The target was an albumin domain of serum albumin SDS-1 from the sea lamprey, Petromyzon marinus: VIKDEEAKGNLTCQRLKAQGVEHFEQLVILNFARAAKSLPMEKVVEFAHRFTRIAGQCCEHDTHCLIDESFHLHAEMCGDHGYIMAHPGVANCCKSDVSEQGTCFKIHEDVHHAEEILSKDVSPAHPTAERVCLRYRQFPEKFINLALFELVHRLPLLESSVLRRKALAYTGFTDDCCRAVDKTACFTEKLEAIKS

The starting design was a 78-residue minibinder: SNWFFRVALGEYGDDQRKYTGEDRRADYRRLLSTLDGNGDPELAELAERAIELDDPAEAGSFVDFVMFMLVYERFQRQ

Predicted structure:
């Protein structure tokens, strides 16, 4: 049991080192959102970021740091009211012995979708280049995280690496058009080319 | 096992499972069901065509267009 946790911790650290913090965090966002489908984006991003920072700090020392801090993060997640309300079955898992919680969470990963996570009223309207670019300039990371979140919720059977590449492509497309002289023309032309 | 390690390694999302043609069609059908109430018949027609296609590259391009529009719509509202 302890040796299994060390092996997974070591593999986690190897991935962080090989991928870098940004790449690693983006995959954690995708995998976390997939594993906890009812959580709102803000919670998924918050916990993914905190785990990534723990890994970044602990992987420089040893995996026992990573194991201990990850249990502490999980305990905080179990105390989060929004998380508990989104995952009623998971709330019972948080009452179990720490060694059994991982198996319990796996059993209950399939939970209800909250309305704010999957909007029935989403209309794929043509974007307003001015509004998109204003927000993108202020919050480029929010764009990337939203793309990751929407991709994994609407295409849940695609591999996380594929979803990440799509999110990066969407971000690059947006970044390019927001730097163009005629932003509206850029968005219009590129979006029409994709339809072809 | 620590839940975060399993999440980080993709063990819960079945990320290690091979993606099949049936998986692709199920994903596309789920995406299209999200759009049914949008009222844009041109987009709905293109989406239905993507389900019929057996060419993942062409269907992928259409999916990218739909995802761009959905992401932009949500991003603009924040």
């Amino acid at each position: 049991v302890i040796k299994d946790e060390e092996a997974k911790g070591n593999l986690t650290c190897q991935r962080l080192k090989a991928q870098g913090v940004e790449h690693f965090e983006q995959l954690v966002i995708l995998n976390f959102a997939r594993a906890a489908k009812s959580l709102p984006m803000e919670k998924v991003v918050e916990f993914a970021h905190r785990f990534t920072r723990i890994a970044g700090q602990c992987c420089e020392h040893d995996t026992h740091c990573l194991i201990d801090e990850s249990f502490h993060l999980h305990a905080e997640m179990c105390g989060d009211h929004g998380y508990i309300m989104a995952h009623p079955g998971v709330a019972n898992c948080c009452k179990s012995d720490v060694s059994e919680q991982g198996t319990c969470f796996k059993i209950h990963e399939d939970v209800h979708h909250a309305e704010e996570i999957l909007s029935k009223d989403v209309s794929p309207a043509h974007p307003t280049a001015e509004r998109v670019c204003l927000r993108y300039r202020q919050f480029p990371e929010k764009f990337i995280n939203l793309a990751l979140f929407e991709l994994v919720h609407r295409l849940p059977l695609l591999e996380s690496s594929v979803l990440r590449r799509k999110a990066l492509a969407y971000t690059g497309f947006t970044d390019d058009c927001c730097r163009a002289v005629d932003k509206t023309a850029c968005f219009t032309e590129k979006l029409e080319a994709i339809k072809s | 096992s620590n839940w975060f390690f399993r999440v980080a390694l993709g063990e819960y999302g079945d990320d290690q499972r091979k993606y099949t043609g049936e998986d692709r069609r199920a994903d596309y059908r789920r995406l299209l069901s999200t759009l049914d109430g949008n009222g844009d018949p041109e987009l709905a027609e293109l989406a239905e065509r993507a389900i019929e296609l057996d060419d993942p590259a062409e269907a992928g391009s259409f999916v990218d267009f739909v995802m761009f529009m959905l992401v932009y719509e949500r991003f603009q509202r924040q």

The site had two main hydrophobic patches. The binder's first helix lay against albumin's Phe32, Phe51 and Leu73, and its fourth against albumin's Phe143, Tyr170 and Phe173. Its second helix followed the target's Arg154 to Leu158.

Structures and outcomes alike were computed rather than measured, each effect coming from a comparison of predicted interfaces. Every trial was judged against the reference, the best design up to that point.

Trial 1 changed valine 63 to tyrosine and phenylalanine 68 to histidine, and predicted engagement with the target faded. Tyr63 added a hydrogen bond to the backbone of albumin's Arg154. His68 kept phenylalanine's target neighbours, Tyr170, Phe173, Leu191 and Ile194. A smaller, polar ring may have suited that oily pocket poorly, though either edit could have been responsible.

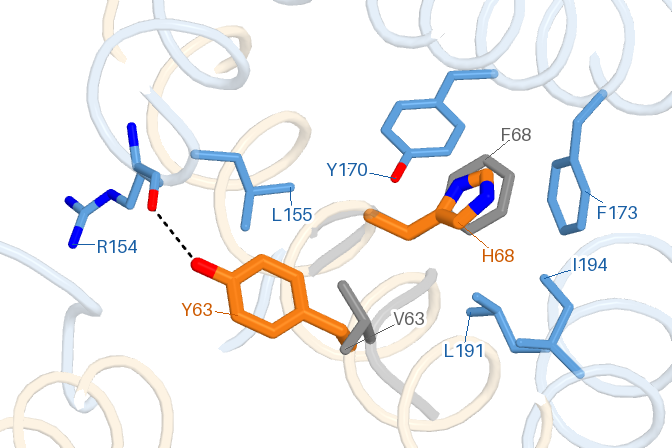
Phenylalanine 68 to histidine and valine 63 to tyrosine, with old side chains gray, new ones orange, and target residues including Arg154, Tyr170 and Phe173 blue. The close-ups each come from a single predicted structure, whose polar contacts are dashed; some don't hold up in repeat predictions, and the text doesn't count them.

Trial 2 changed glycine 39 to proline, phenylalanine 65 to tyrosine and arginine 77 to asparagine. The modelled interface was about as good as the reference's. Tyr65 kept the ring's contacts with albumin's Leu191 and Lys195 and added Ile194. Asn77 gained a hydrogen bond to albumin's Arg131, while position 39 still had no steady partner.

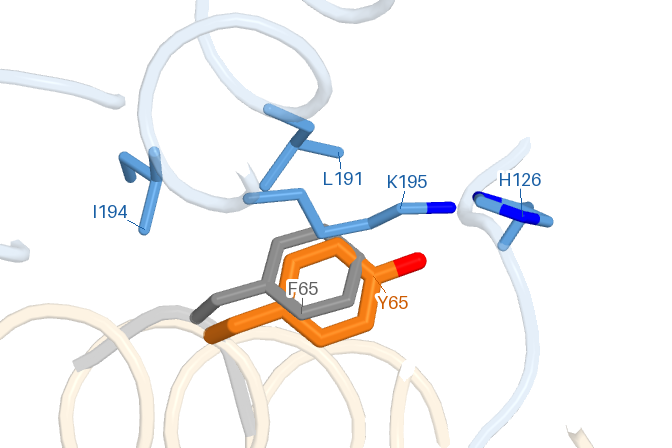
Phenylalanine 65 to tyrosine, beside target Leu191, Ile194 and Lys195.

Trial 3 changed aspartate 23 to serine and arginine 30 to histidine, and predicted binding was enhanced. Arg30 had rested against albumin's Pro156. His30 kept that contact, added the target's Arg154 and hydrogen-bonded to its His153 backbone. Ser23 mostly let go of albumin's Leu157. Histidine's extra anchoring was a plausible cause, though it was never tested alone. Both edits were carried forward.

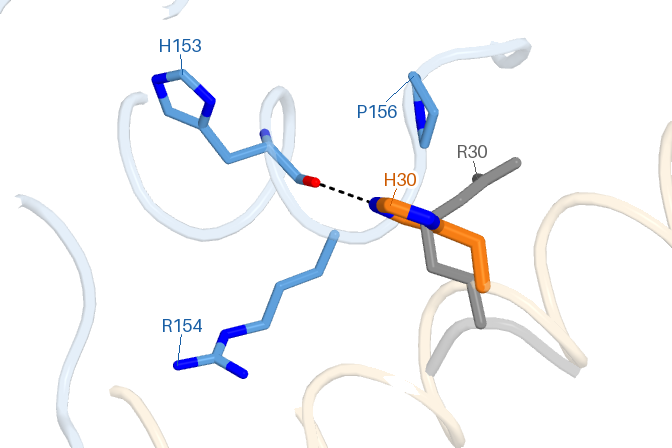
Arginine 30 to histidine, with target His153, Arg154 and Pro156.

Trial 4 changed methionine 69 to leucine and tyrosine 72 to glutamine, giving a binder predicted to be roughly equivalent. Position 69 moved from albumin's Pro124 to His126 stretch onto its Pro127 and Leu191. Gln72 lost tyrosine's contact with albumin's Phe143 and its hydrogen bond to Thr174, suggesting that the tyrosine was dispensable.

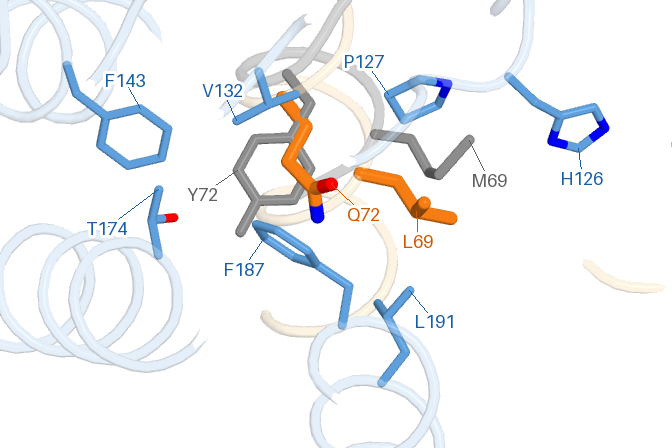
Tyrosine 72 to glutamine and methionine 69 to leucine, near target Pro127, Phe143, Thr174 and Leu191.

Trial 5 changed alanine 8 to glutamine, aspartate 14 to leucine and tyrosine 19 to phenylalanine. The modelled complex seemed more loosely bound. Gln8 gained a hydrogen bond to albumin's Thr12, Leu14 settled against its Arg34 and Leu157, and Phe19 shifted toward its Val162. However, the binder's Val7 and Leu9 lost backbone hydrogen bonds to the target, so the bulkier glutamine between them may have unsettled the first helix.

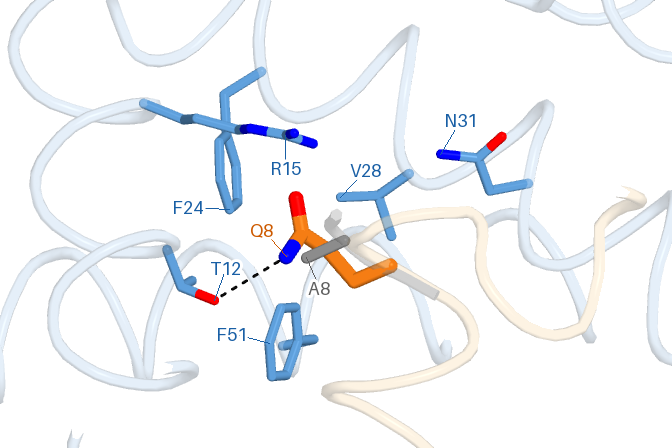
Alanine 8 to glutamine, among target Thr12, Phe24, Asn31 and Phe51.

Trial 6 changed asparagine 2 to alanine, tyrosine 19 to methionine and glutamine 78 to valine. The computed effect on binding was about neutral. The pose shifted, with Ala2 losing a backbone hydrogen bond to albumin's Glu5 and Val78 making one to its Arg135. Met19 held the target's Leu158 but released Leu157. These loop positions appeared tolerant.

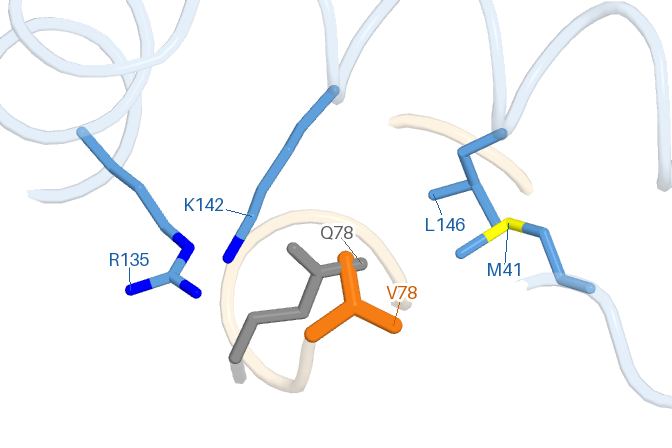
Glutamine 78 to valine, near target Arg135, Lys142 and Leu146.

Trial 7 changed aspartate 27 to methionine and phenylalanine 68 to glutamine, and predicted engagement fell sharply. The binder could not be placed reliably, leaving only the old contacts as clues. Methionine's side chain could not replace Asp27's hydrogen bonds to the backbone of albumin's Leu157 and Leu158, and polar glutamine was probably a poor substitute in the hydrophobic pocket that Phe68 had filled.

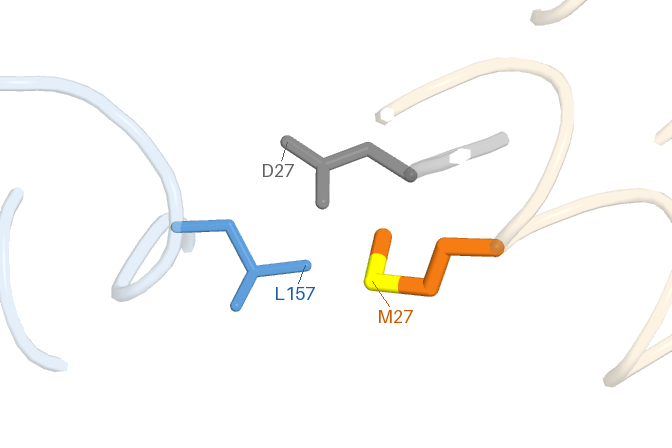
Aspartate 27 to methionine, with target Leu157 and the old binder laid onto the new pose.

Trial 8 changed aspartate 27 to glutamine and aspartate 36 to tyrosine. The predicted interface roughly matched the reference's. Gln27 kept one of aspartate's hydrogen bonds, to albumin's Leu157 backbone, and also touched its Pro156, so a neutral polar group seemed sufficient. Asp36 had only grazed the target's Lys120, and Tyr36 found no lasting contact.

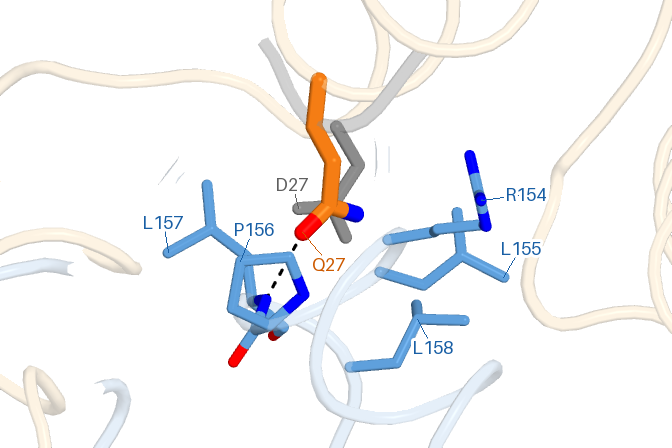
Aspartate 27 to glutamine, along target Arg154 to Leu158.

Trial 9 changed histidine 30 to phenylalanine and glutamate 42 to glutamine, and predicted binding was reduced. Phe30 could not keep histidine's hydrogen bond to albumin's His153 backbone, and it left the target's Pro156 for the region around His113 and Leu118. Gln42 replaced a salt bridge to albumin's Lys195 with a hydrogen bond. Either lost polar interaction might have mattered.

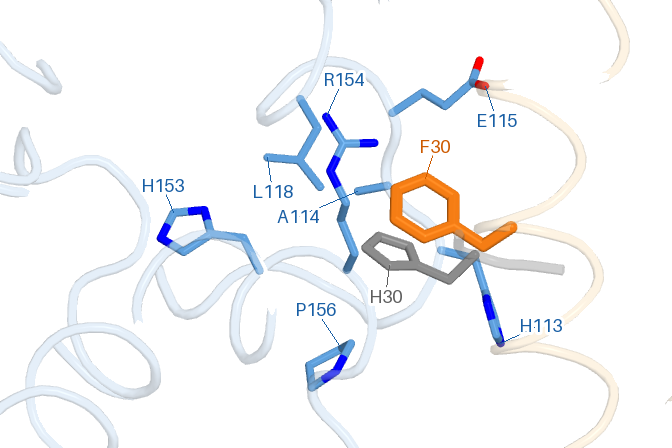
Histidine 30 to phenylalanine, with target His113, Leu118, His153 and Pro156.

Trial 10 changed asparagine 2 to tyrosine and arginine 74 to methionine, yielding a binder expected to be about as good as the reference. Tyr2 spread over albumin's Asp4, Glu5 and Lys8. Met74 gave up a salt bridge to albumin's Glu150 but lay against that residue, Val122 and Leu146. The added packing may have offset the lost charge pair.

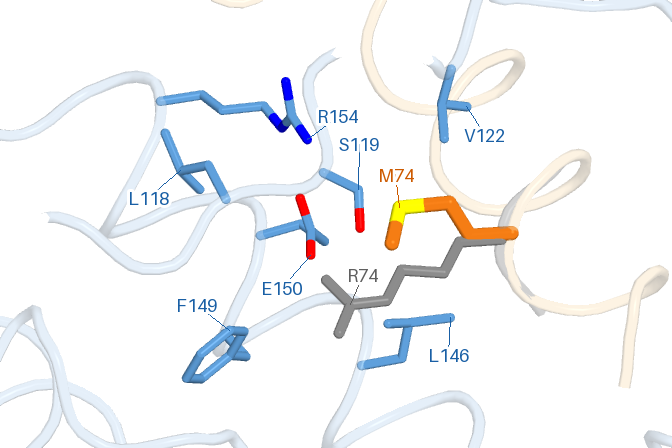
Arginine 74 to methionine, beside target Val122, Leu146 and Glu150.

Trial 11 changed tyrosine 12 to tryptophan and arginine 17 to tyrosine. The modelled complex seemed about as tightly bound. Trp12 kept albumin's Ala35 and Gly102 and reached its Lys106, while the previously unengaged position 17 only brushed the target. Extra aromatic surface on this loop apparently offered little.

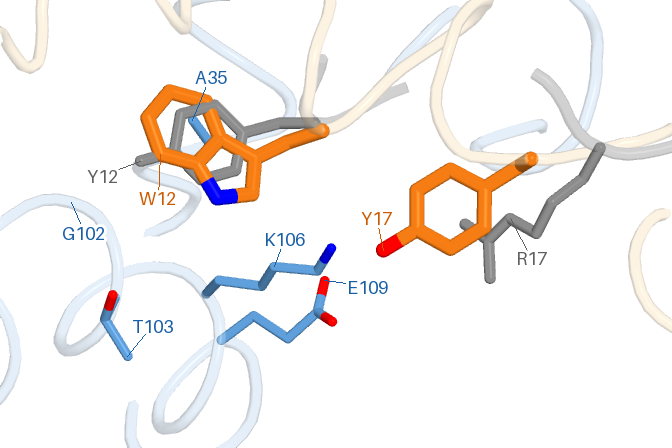
Tyrosine 12 to tryptophan and arginine 17 to tyrosine, near target Ala35, Gly102 and Lys106.

Trial 12 changed serine 23 to valine and phenylalanine 75 to methionine, with an essentially neutral effect on predicted binding. In a shifted pose, Val23 met albumin's Leu157 and Leu158. Met75 retained the target's Arg135, Phe143 and Leu146 but lost Val132, Tyr136 and Lys142. The gains and losses may have cancelled.

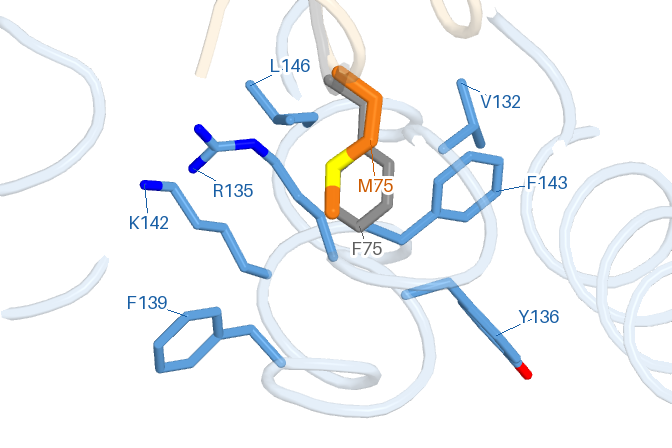
Phenylalanine 75 to methionine, among target Arg135, Tyr136, Phe143 and Leu146.

Trial 13 changed phenylalanine 5 to leucine, aspartate 40 to asparagine and tyrosine 72 to leucine. Predicted engagement intensified greatly. Leu5 kept albumin's hydrophobic Phe51, Leu66 and Ile67 while releasing Lys8 and Gly9. Leu72 gave up the hydrogen bond to albumin's Thr174, kept its Pro127, Phe143 and Phe187, and added Val132. Asn40 newly touched the target's Val122. Compact, oily leucines may have let the two helices seat more comfortably, but no single edit could be credited. All three entered the reference.

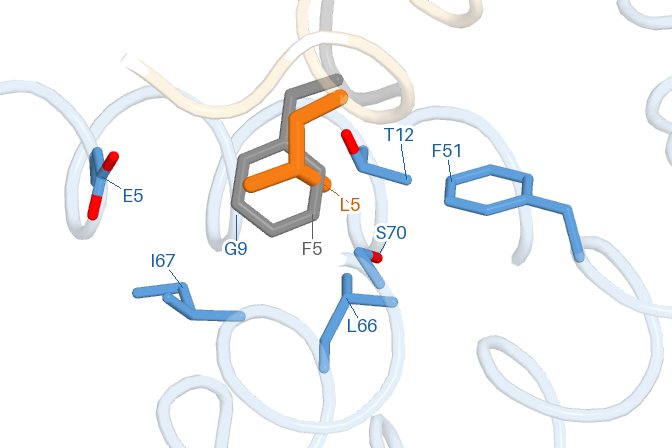
Phenylalanine 5 to leucine, with target Gly9, Phe51, Leu66 and Ile67.

Trial 14 changed leucine 70 to tryptophan and glutamine 76 to serine. The computed interface was far worse than the reference's. Leu70 had touched albumin's Arg154, and Trp70 added its Asp121, Val122 and a hydrogen bond to Glu150. Ser76 bonded through its backbone to albumin's Arg131, but lost glutamine's packing around the target's Pro127 and Val132 and the hydrogen bond to its Thr128 backbone. Tryptophan may have crowded the interface, or serine may have been too short.

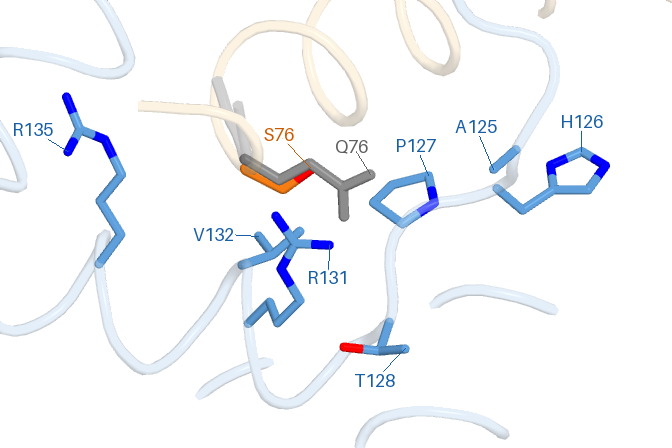
Glutamine 76 to serine, near target Pro127, Thr128, Arg131 and Val132.

Trial 15 changed threonine 34 to aspartate, aspartate 36 to asparagine and phenylalanine 68 to tyrosine. Predicted binding was maintained. Asp34 swapped hydrogen bonding to albumin's Arg154 for a salt bridge, and Asn36 lost contact with its Lys120. Tyr68 stayed in the pocket and hydrogen-bonded to the target's Thr174. Set beside histidine and glutamine, this suggested that the pocket accepted a polar tip on a large hydrophobic ring.

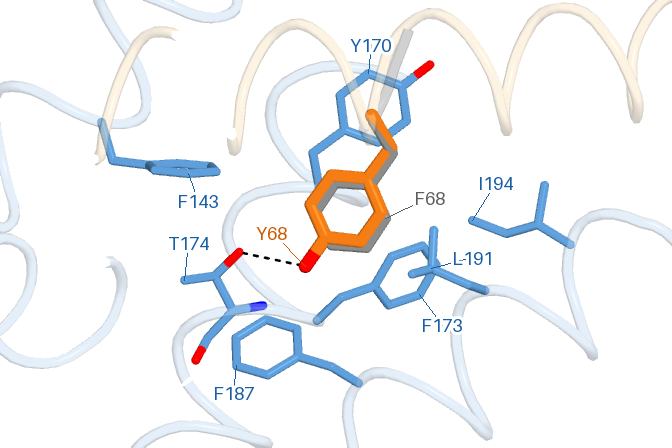
Phenylalanine 68 to tyrosine, among target Tyr170, Phe173, Thr174 and Leu191.

Trial 16 changed glycine 39 to proline and arginine 77 to asparagine, and the predicted effect on binding was slightly positive. Where glycine had only skimmed the target, Pro39 rested on albumin's Ala125, perhaps also stiffening the binder's loop. Position 77 remained marginal, so its contacts explained little. Both edits were kept. They had made no clear difference in trial 2, on another reference and alongside Tyr65.

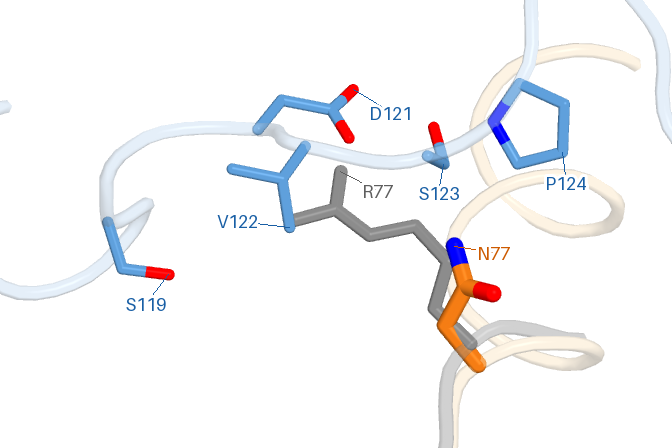
Arginine 77 to asparagine, near target Val122, Ser123 and Pro124.

The best design combined the edits of trials 3, 13 and 16. Its interface was confidently modelled, and it was predicted to bind far better than the start: SNWFLRVALGEYGDDQRKYTGESRRADYRHLLSTLDGNPNPELAELAERAIELDDPAEAGSFVDFVMFMLVLERFQNQ

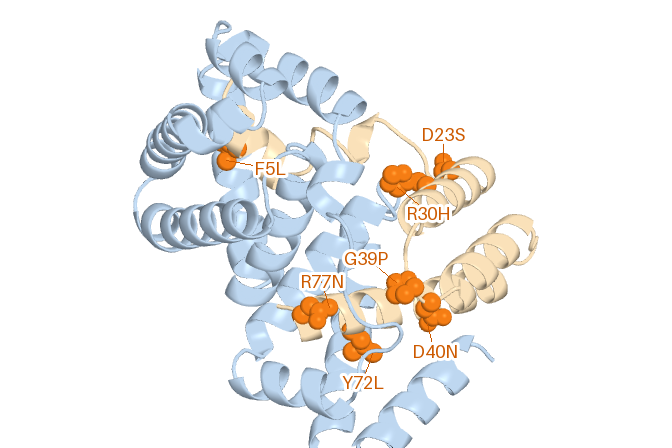
The whole final complex, with the target pale blue, the binder pale orange and side chains that differ from the start as orange spheres.

The predictions favored a binder that covered both of albumin's hydrophobic patches. On the first helix, that meant aromatic Trp3 and Phe4 beside a compact Leu5 and a small Ala8. On the fourth, it meant phenylalanine or tyrosine at 68, leucine at 72, and hydrophobic support from Met67, Val71 and phenylalanine or methionine at 75.

Around those cores, they favored polar side chains able to reach the target's backbone: aspartate or glutamine at 27, histidine at 30 and glutamine at 76. Binder Glu42 and Asp64 paired with target lysines. Since edits always came in groups, the warnings were inferences, but they pointed away from histidine or glutamine at 68, extra bulk at 8 or 70, and side chains that gave up the hydrogen bonds at 27, 30 or 76.